Effects of antibody Fv substitutions on predicted binding to a Bacillus cytoplasmic protein

Target, a cytoplasmic protein from Bacillus: MNFKDYKVCHIYGQQMWHDQAIIIGNKEGLEQLRDMIDLALNENQSEDVFFPVDFEGYTLKIMCVEDDDKLEHLSLPYYDENYYTKSDDEISPENILKKST

Starting Fv, numbered sequentially along each chain: VH: DVQLQESGPSLVKPSQTLSLTCSVTGDSIEAGVWSWIRKFPGNRLEYMGYVLAGDETKYNPSLKSRISITRDTSKNQYYLDLNSVTTEDTATYYCANYFLDYWGQGTLVTVSA VL: DIVLTQSPATLSVTPGNSVSLSCRASQSVFSNLHWYQQKSHESPRLLIKYASKLESGIPSRFRGRGRGTRFRLSINSVETEDFGMYFCQQSLKAIRTFGGGTKLEIK

A model of the two together, with the target as the first chain:
Amino acid sequence: MNFKDYKVCHIYGQQMWHDQAIIIGNKEGLEQLRDMIDLALNENQSEDVFFPVDFEGYTLKIMCVEDDDKLEHLSLPYYDENYYTKSDDEISPENILKKST
Amino acid sequence: DVQLQESGPSLVKPSQTLSLTCSVTGDSIEAGVWSWIRKFPGNRLEYMGYVLAGDETKYNPSLKSRISITRDTSKNQYYLDLNSVTTEDTATYYCANYFLDYWGQGTLVTVSA
Amino acid sequence: DIVLTQSPATLSVTPGNSVSLSCRASQSVFSNLHWYQQKSHESPRLLIKYASKLESGIPSRFRGRGRGTRFRLSINSVETEDFGMYFCQQSLKAIRTFGGGTKLEIK
């Protein structure tokens, strides 16, 4: 399989609290990730497609949140019913950059 | 060896919906990212948007309320629908892959009364 | 949107001479800049990817350079088959944008 032109990147997020998160990619994929991080720092968000080794494609979104109050209420990337109760002011990742009135 | 081919009407009346088909051979559209681009008279190119696995889409904000890109993986085809066209939508329409290294031949669509 | 400004709009050249085409981005695109050739009645053809990487099957007389906001496409010893339109295109943002093009024509 020739990966030369593909931005290959695998992102393995936390499944449970304390799990590792792992990012593995080729040079092209990691360079794209770097450039997208820089774009998000300048514009608060960036989005593009990455490829796993099976070339199925997936969208990666990177969001830079400068509002500490929003960050304080951001939902954790893991959930454990025994240790966590959802609060009414919790913000999901999909909503973190939406304007509030 | 990936090949893309646009098909659809060459003439559309104002206020109607422009609908085009891209037929892909040599690769499956079930994976990957598939794009529509148009070229206006005067050689201006505009990236319109894409569709990928799970039917996720991304559209040029200038077209967001009017554009829809869909696919039918059983036919290995993906589609462009552009609503409420005007004469300013007259262009050559291309389908292309994610890397924009494989393009269809293009189809001229004229919007005229 | 990232605006790409190409200059000159038209470039007249005698075959055998060398030329350089410019593309300027309204903000840094790092190396996420690509060059296409389009001849009359043809679809665009990728020449250079990521500022400087020559696409397979493209003659070595084509060379790209640049990073950030300023990019150039050079054609060493222009051949008659090289006349046509040239476009730059950015891929930093998911919605790609293209430059307005440079027409390369015989002098």
């Amino acid at each position: 399989m020739n990966f030369k032109d593909y931005k290959v990147c695998h992102i393995y997020g936390q499944q449970m609290w304390h799990d590792q998160a792992i990012i593995i990619g080729n040079k092209e994929g990691l360079e794209q990730l770097r450039d997208m991080i820089d774009l998000a720092l300048n514009e608060n968000q960036s989005e593009d497609v990455f490829f796993p080794v099976d070339f199925e494609g997936y969208t990666l979104k990177i969001m830079c949140v400068e509002d500490d109050d929003k960050l304080e209420h951001l939902s954790l990337p893991y959930y454990d019913e025994n240790y966590y109760t959802k609060s009414d002011d919790e913000i999901s990742p999909e909503n973190i950059l939406k304007k509030s009135t | 060896d990936v090949q893309l081919q646009e098909s659809g009407p060459s003439l559309v009346k104002p206020s109607q919906t422009l609908s085009l088909t891209c037929s892909v051979t040599g690769d499956s559209i079930e994976a990957g990212v598939w794009s529509w681009i148009r070229k206006f008279p005067g050689n201006r190119l505009e990236y319109m948007g894409y569709v990928l696995a799970g039917d996720e889409t991304k559209y040029n904000p200038s077209l967001k309320s009017r554009i829809s890109i869909t696919r039918d993986t059983s036919k290995n085809q993906y589609y462009l629908d552009l609503n409420s066209v005007t004469t300013e939508d007259t262009a050559t329409y291309y389908c292309a892959n994610y890397f924009l290294d494989y393009w269809g031949q293009g189809t001229l669509v004229t919007v005229s009364a | 949107d990232i605006v790409l400004t190409q200059s000159p709009a038209t470039l007249s050249v005698t075959p055998g001479n060398s030329v350089s085409l410019s593309c300027r981005a309204s903000q840094s695109v790092f190396s996420n800049l690509h060059w296409y050739q389009q001849k009359s009645h043809e679809s665009p053809r990728l020449l250079i990817k990521y500022a400087s990487k020559l696409e397979s099957g493209i003659p070595s007389r084509f060379r790209g350079r640049g990073r950030g906001t300023r990019f150039r496409l050079s054609i060493n010893s222009v051949e008659t088959e090289d006349f046509g339109m040239y476009f730059c295109q950015q891929s930093l943002k998911a919605i790609r944008t293209f430059g307005g093009g440079t027409k390369l024509e015989i002098k």

All structures and binding effects described here are computed predictions rather than laboratory measurements.

For heavy-chain A31P and Y98F with light-chain K49Y and K53R, the predicted binding verdict is favorable. The starting design has no reliable pose, whereas this variant sets heavy-chain Pro31 against target Phe55 and heavy-chain Phe98 against target Val49 and Phe51. Light-chain Arg53 pairs with target Glu31, although near target Lys27, and light-chain Tyr49 finds no stable partner. The nonpolar packing plausibly helps, but no swap is isolated. This variant becomes the baseline.

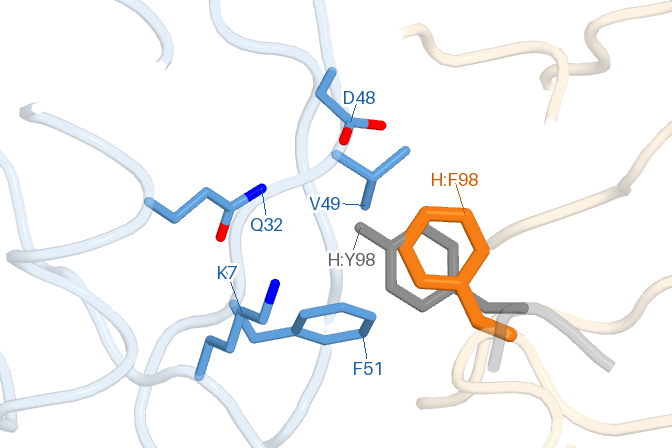
Heavy-chain Y98F is shown with the old side chain gray, the new one orange and target residues, including Val49 and Phe51, blue. Throughout, dashed lines are the polar contacts of just the one model drawn; the text counts only contacts that most of the models share.

With light-chain Y50D in place, the binder is predicted to outbind the baseline. The tyrosine lay against target Glu31 and hydrogen-bonded to target Arg34 and Asp35; the aspartate instead forms a salt bridge with target Lys7. Light-chain Tyr49 gains a hydrogen bond to target Asp5, while light-chain Arg53 loses its bridge to target Glu31. The new pairings appear to outweigh the losses, and the swap is kept.

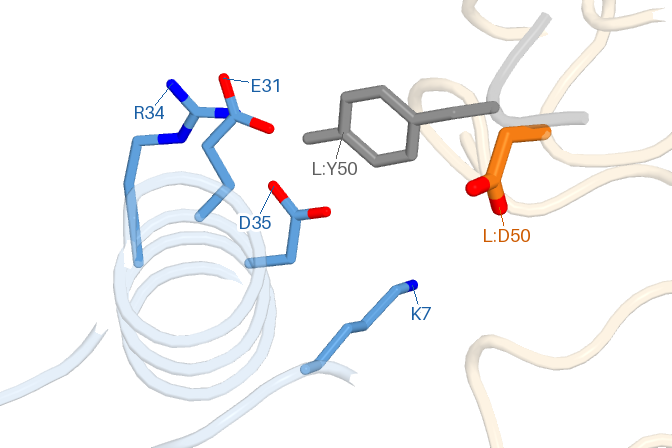
Light-chain Y50D is shown with target Lys7, Glu31, Arg34 and Asp35.

Against the baseline, the variant with heavy-chain P31H, F98L and D101Q and light-chain R96Y loses on predicted affinity. Light-chain Tyr96 replaces a salt bridge to target Asp48 with a hydrogen bond and packing. Heavy-chain His31 hydrogen-bonds to target Glu56 but leaves target Phe55, heavy-chain Leu98 keeps the phenylalanine's partners, and heavy-chain Gln101 makes no lasting contact. The lost charge pair and reduced nonpolar packing may both contribute.

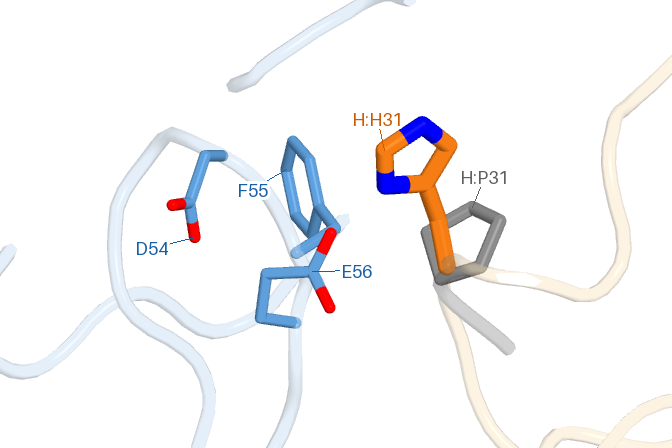
Heavy-chain P31H is shown with target Asp54, Phe55 and Glu56.

Carrying light-chain L92W, the binder is expected to bind far worse than the baseline. The leucine rested on target Leu39, and with tryptophan no reliable pose emerges. The bulky indole probably fits poorly against this helix.

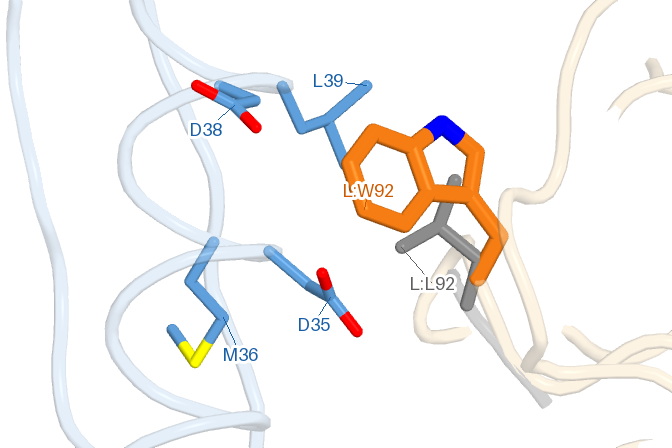
Light-chain L92W is shown with target Asp35, Met36, Asp38 and Leu39.

Computed affinity for heavy-chain F99E with light-chain S91G declines from the baseline. Heavy-chain Phe99 lay against target Met1, Tyr6 and Phe51, whereas glutamate only grazes target Asn2 and Phe51. Light-chain position 91 brushes target Asp48 either way, so replacing a ring with a charge in a nonpolar patch is the likelier cause.

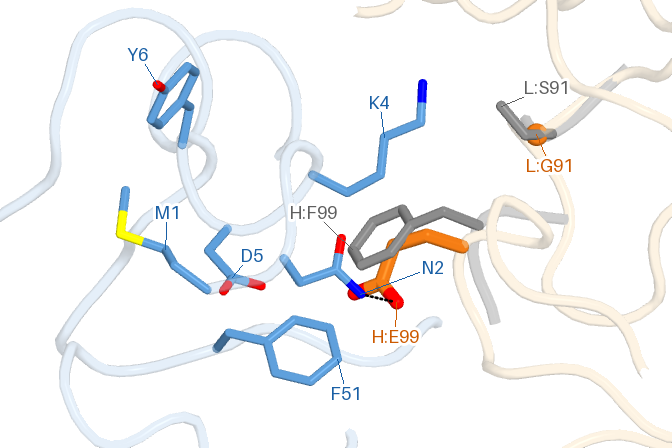
Heavy-chain F99E and light-chain S91G are shown with target Met1, Asn2, Tyr6 and Phe51.

For heavy-chain Y50H with light-chain F30Y, R53K and L92W, the predicted verdict is unfavorable. The binder adopts a different pose, with light-chain positions 30 and 92 leaving target Asp35, Asp38 and Leu39 for the area around target Val49. Heavy-chain His50 loses the tyrosine's contact with that valine, and light-chain Lys53 lacks the arginine's salt bridge to target Asp5. The move again suggests that tryptophan does not suit the helix.

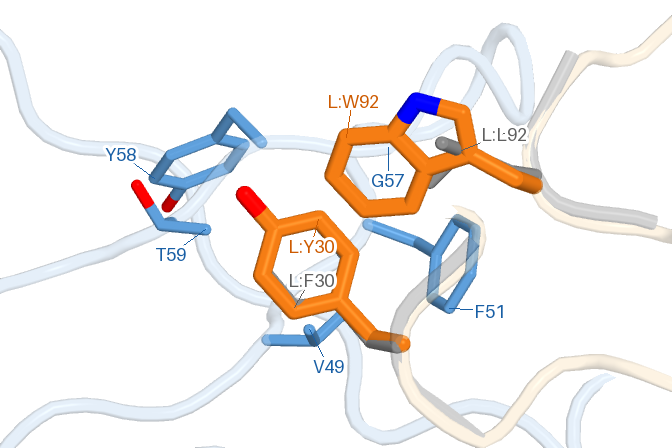
Light-chain L92W and F30Y are shown with target Val49, Gly57, Tyr58 and Thr59, with the old binder laid onto the new pose.

With heavy-chain Y50F and F98L and light-chain Y49R and R53S in place, the binder is predicted to underperform the baseline. Both heavy-chain positions keep their packing partners. The light-chain swaps remove a hydrogen bond and a salt bridge to target Asp5, which may explain the decline, although leucine could also fill its site less well.

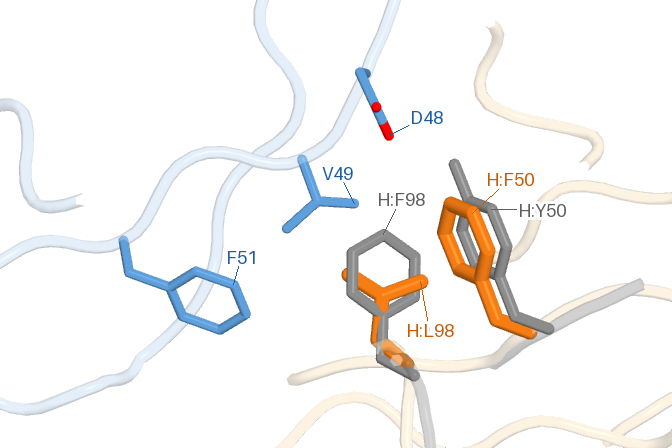
Heavy-chain F98L and Y50F are shown with target Asp48, Val49 and Phe51.

Against the baseline, the variant with heavy-chain E30K, E56R and F98Y and light-chain L92M loses heavily on modelled affinity. Previously, heavy-chain Glu56 hydrogen-bonded to target Thr59, heavy-chain Glu30 made marginal contact, and the other two positions supplied nonpolar packing. The variant cannot be placed reliably, so contacts do not reveal which swap is responsible.

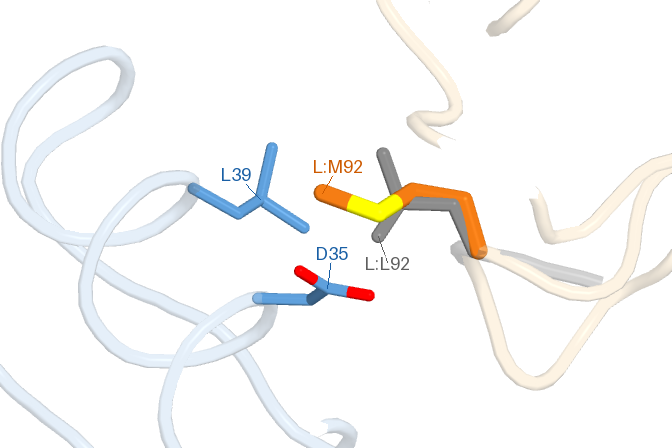
Light-chain L92M is shown with target Asp35 and Leu39, with the variant laid onto the earlier pose.

Carrying light-chain F30R and N32E, the binder is expected to bind worse than the baseline. Light-chain Arg30 forms salt bridges with target Asp35 and Asp38, where phenylalanine had packed. However, light-chain Glu32 trades a hydrogen bond to target Asp35 for a like charge beside it, despite pairing with target Lys7, and light-chain Leu92 loses its packing against target Leu39. These costs apparently exceed the value of the new bridges.

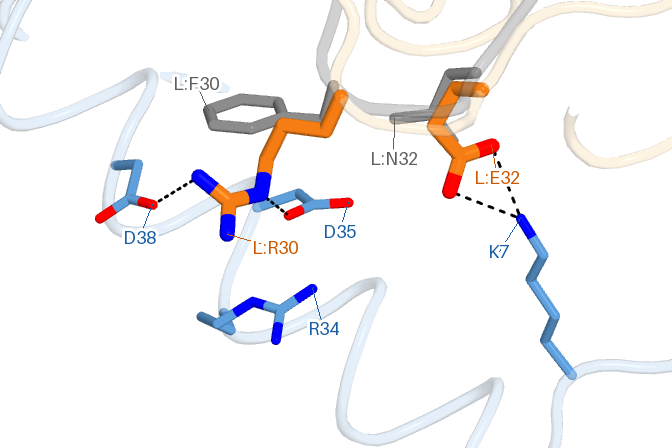
Light-chain F30R and N32E are shown with target Lys7, Arg34, Asp35 and Asp38.

Computed affinity for heavy-chain D101V with light-chain F30Y, L92I and A94F improves over the baseline. Heavy-chain Val101 meets target Phe3, whereas the aspartate only skimmed target Met1. Light-chain Tyr30 retains the ring's packing and adds a hydrogen bond to target Asp38, and light-chain position 94 moves from target Asp48 to Glu47. Light-chain Ile92 has looser contact with target Leu39. New packing around target Phe3, joined by light-chain Leu46 and Tyr49, may contribute, and all four swaps enter the baseline.

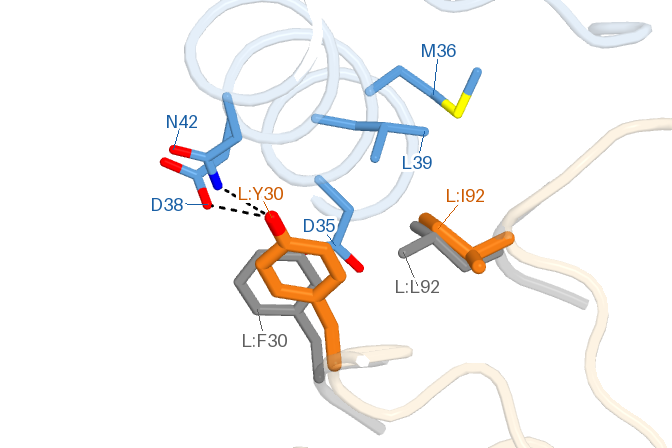
Light-chain F30Y and L92I are shown with target Asp35, Asp38 and Leu39.

For heavy-chain Y50I with light-chain I92L, the predicted verdict is favorable. The restored leucine settles back against target Leu39, while heavy-chain Ile50 only brushes target Val49, on which the tyrosine rested. Heavy-chain Val33 and Leu52 also lose packing there. A better fit to the helix may outweigh this, though the swaps are not separated. Both are carried forward.

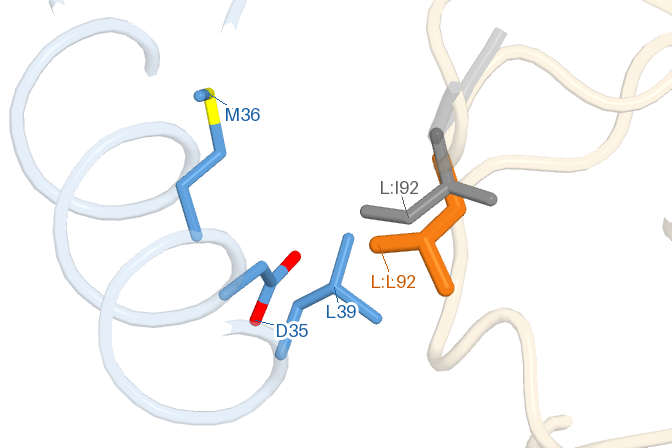
Light-chain I92L is shown with target Asp35, Met36 and Leu39.

With heavy-chain P31G, L52F and E56Q and light-chain L92I in place, the binder is predicted to fall far short of the baseline. The replaced residues contacted target Phe55, Glu56, Thr59 and Leu39, among others, and no dependable pose remains. Glycine may loosen the loop that proline stiffened, but there are no new contacts to test that idea.

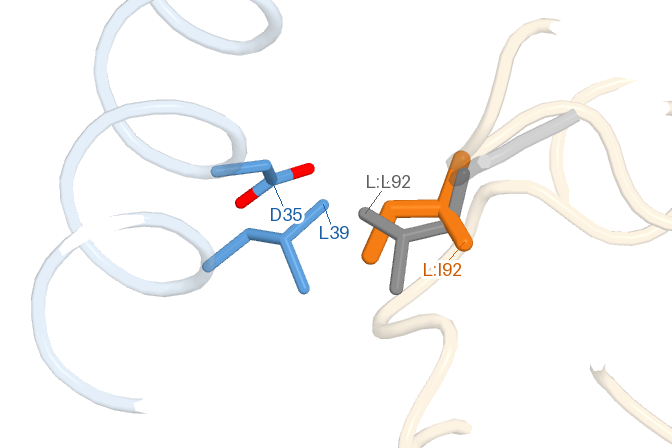
Light-chain L92I is shown with target Asp35 and Leu39, with the variant laid onto the earlier pose.

Against the baseline, the variant with heavy-chain L52Y and light-chain Y49R loses by a wide margin on predicted affinity. The pose shifts, and light-chain Arg49 gives up the tyrosine's packing against target Met1 and Tyr6. Heavy-chain Tyr52 gains a hydrogen bond to target Thr59 as heavy-chain Glu56 loses its own, and heavy-chain Phe99 leaves target Phe3. A weaker hold on the target's N-terminal segment is a plausible cause.

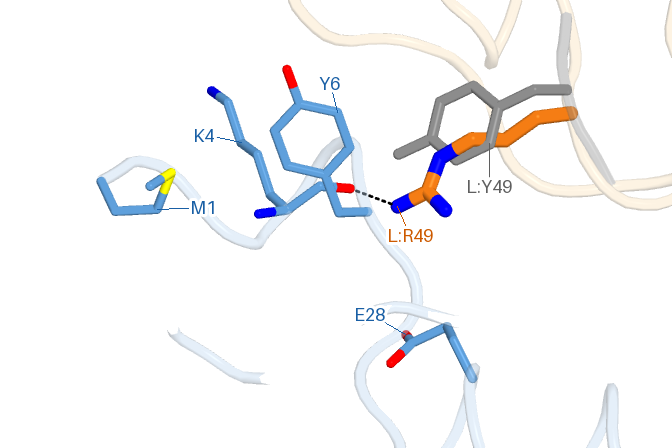
Light-chain Y49R is shown with target Met1, Lys4, Tyr6 and Glu28.

Carrying heavy-chain F98Y and light-chain D50T, E55D and K93S, the binder is expected to bind far worse than the baseline. Heavy-chain Tyr98 keeps its packing and adds a hydrogen bond to target Asp48. The light-chain swaps look more costly: position 50 loses its hydrogen bond to target Tyr6, the shorter Asp55 misses the backbone of target Met1, and position 93 loses target Leu39 and a salt bridge to target Glu43.

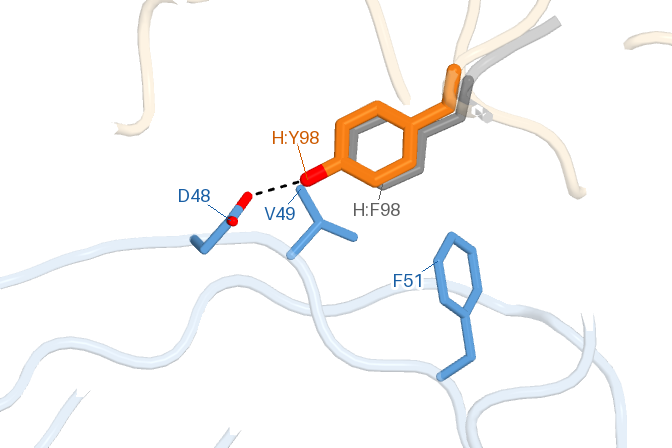
Heavy-chain F98Y is shown with target Asp48, Val49 and Phe51.

Computed affinity for heavy-chain D27Y and N97F with light-chain S56N and L92F declines sharply from the baseline. Both new heavy-chain rings reach target Met1, but the salt bridge from heavy-chain Asp27 to target Lys4 disappears. Light-chain Phe92 still meets target Leu39, and light-chain Asn56 loses only a marginal contact. Light-chain Gln27 and Tyr49 release target Glu43 and Tyr6, respectively. The added aromatic packing apparently fails to compensate.

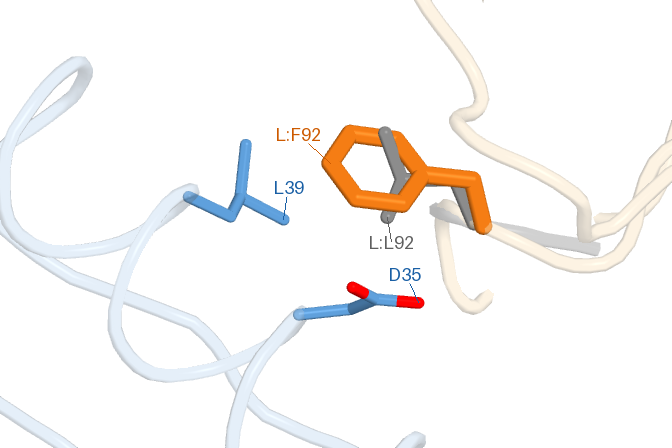
Light-chain L92F is shown with target Asp35 and Leu39.

The best design carries heavy-chain A31P, Y50I, Y98F and D101V and light-chain F30Y, K49Y, Y50D, K53R and A94F. It is predicted to bind far better than the starting design, with moderate confidence in the modelled interface.

Final Fv: VH: DVQLQESGPSLVKPSQTLSLTCSVTGDSIEPGVWSWIRKFPGNRLEYMGIVLAGDETKYNPSLKSRISITRDTSKNQYYLDLNSVTTEDTATYYCANFFLVYWGQGTLVTVSA VL: DIVLTQSPATLSVTPGNSVSLSCRASQSVYSNLHWYQQKSHESPRLLIYDASRLESGIPSRFRGRGRGTRFRLSINSVETEDFGMYFCQQSLKFIRTFGGGTKLEIK

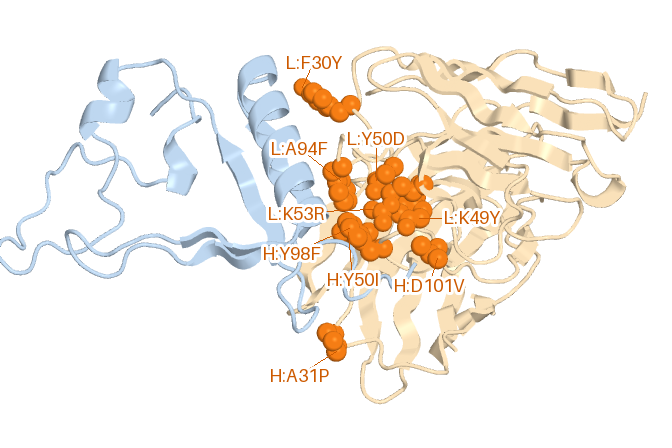
The final complex is shown with the target pale blue, the binder pale orange and side chains that differ from the start as orange spheres.

The predictions favor nonpolar cover for target Met1, Phe3, Tyr6, Val49, Phe51 and Phe55, supplied by phenylalanines at heavy-chain 98 and 99, compact residues at heavy-chain 31 and 101, and tyrosine at light-chain 49. Along the target helix, they favor light-chain Leu92 against target Leu39, with neutral hydrogen-bonding side chains at light-chain 30 and 32. Around this packing, the preferred design has acids at heavy-chain 27 and light-chain 50 and 55, and bases at light-chain 53, 93 and 96 that pair with target Glu28, Glu43 and Asp48.

Single swaps support only aspartate over tyrosine at light-chain 50 and leucine over tryptophan at light-chain 92. More tentatively, the predictions for combined swaps argue against a charge at heavy-chain 99, a base at light-chain 49, an acid beside target Asp35, and trading established salt bridges for aromatic bulk.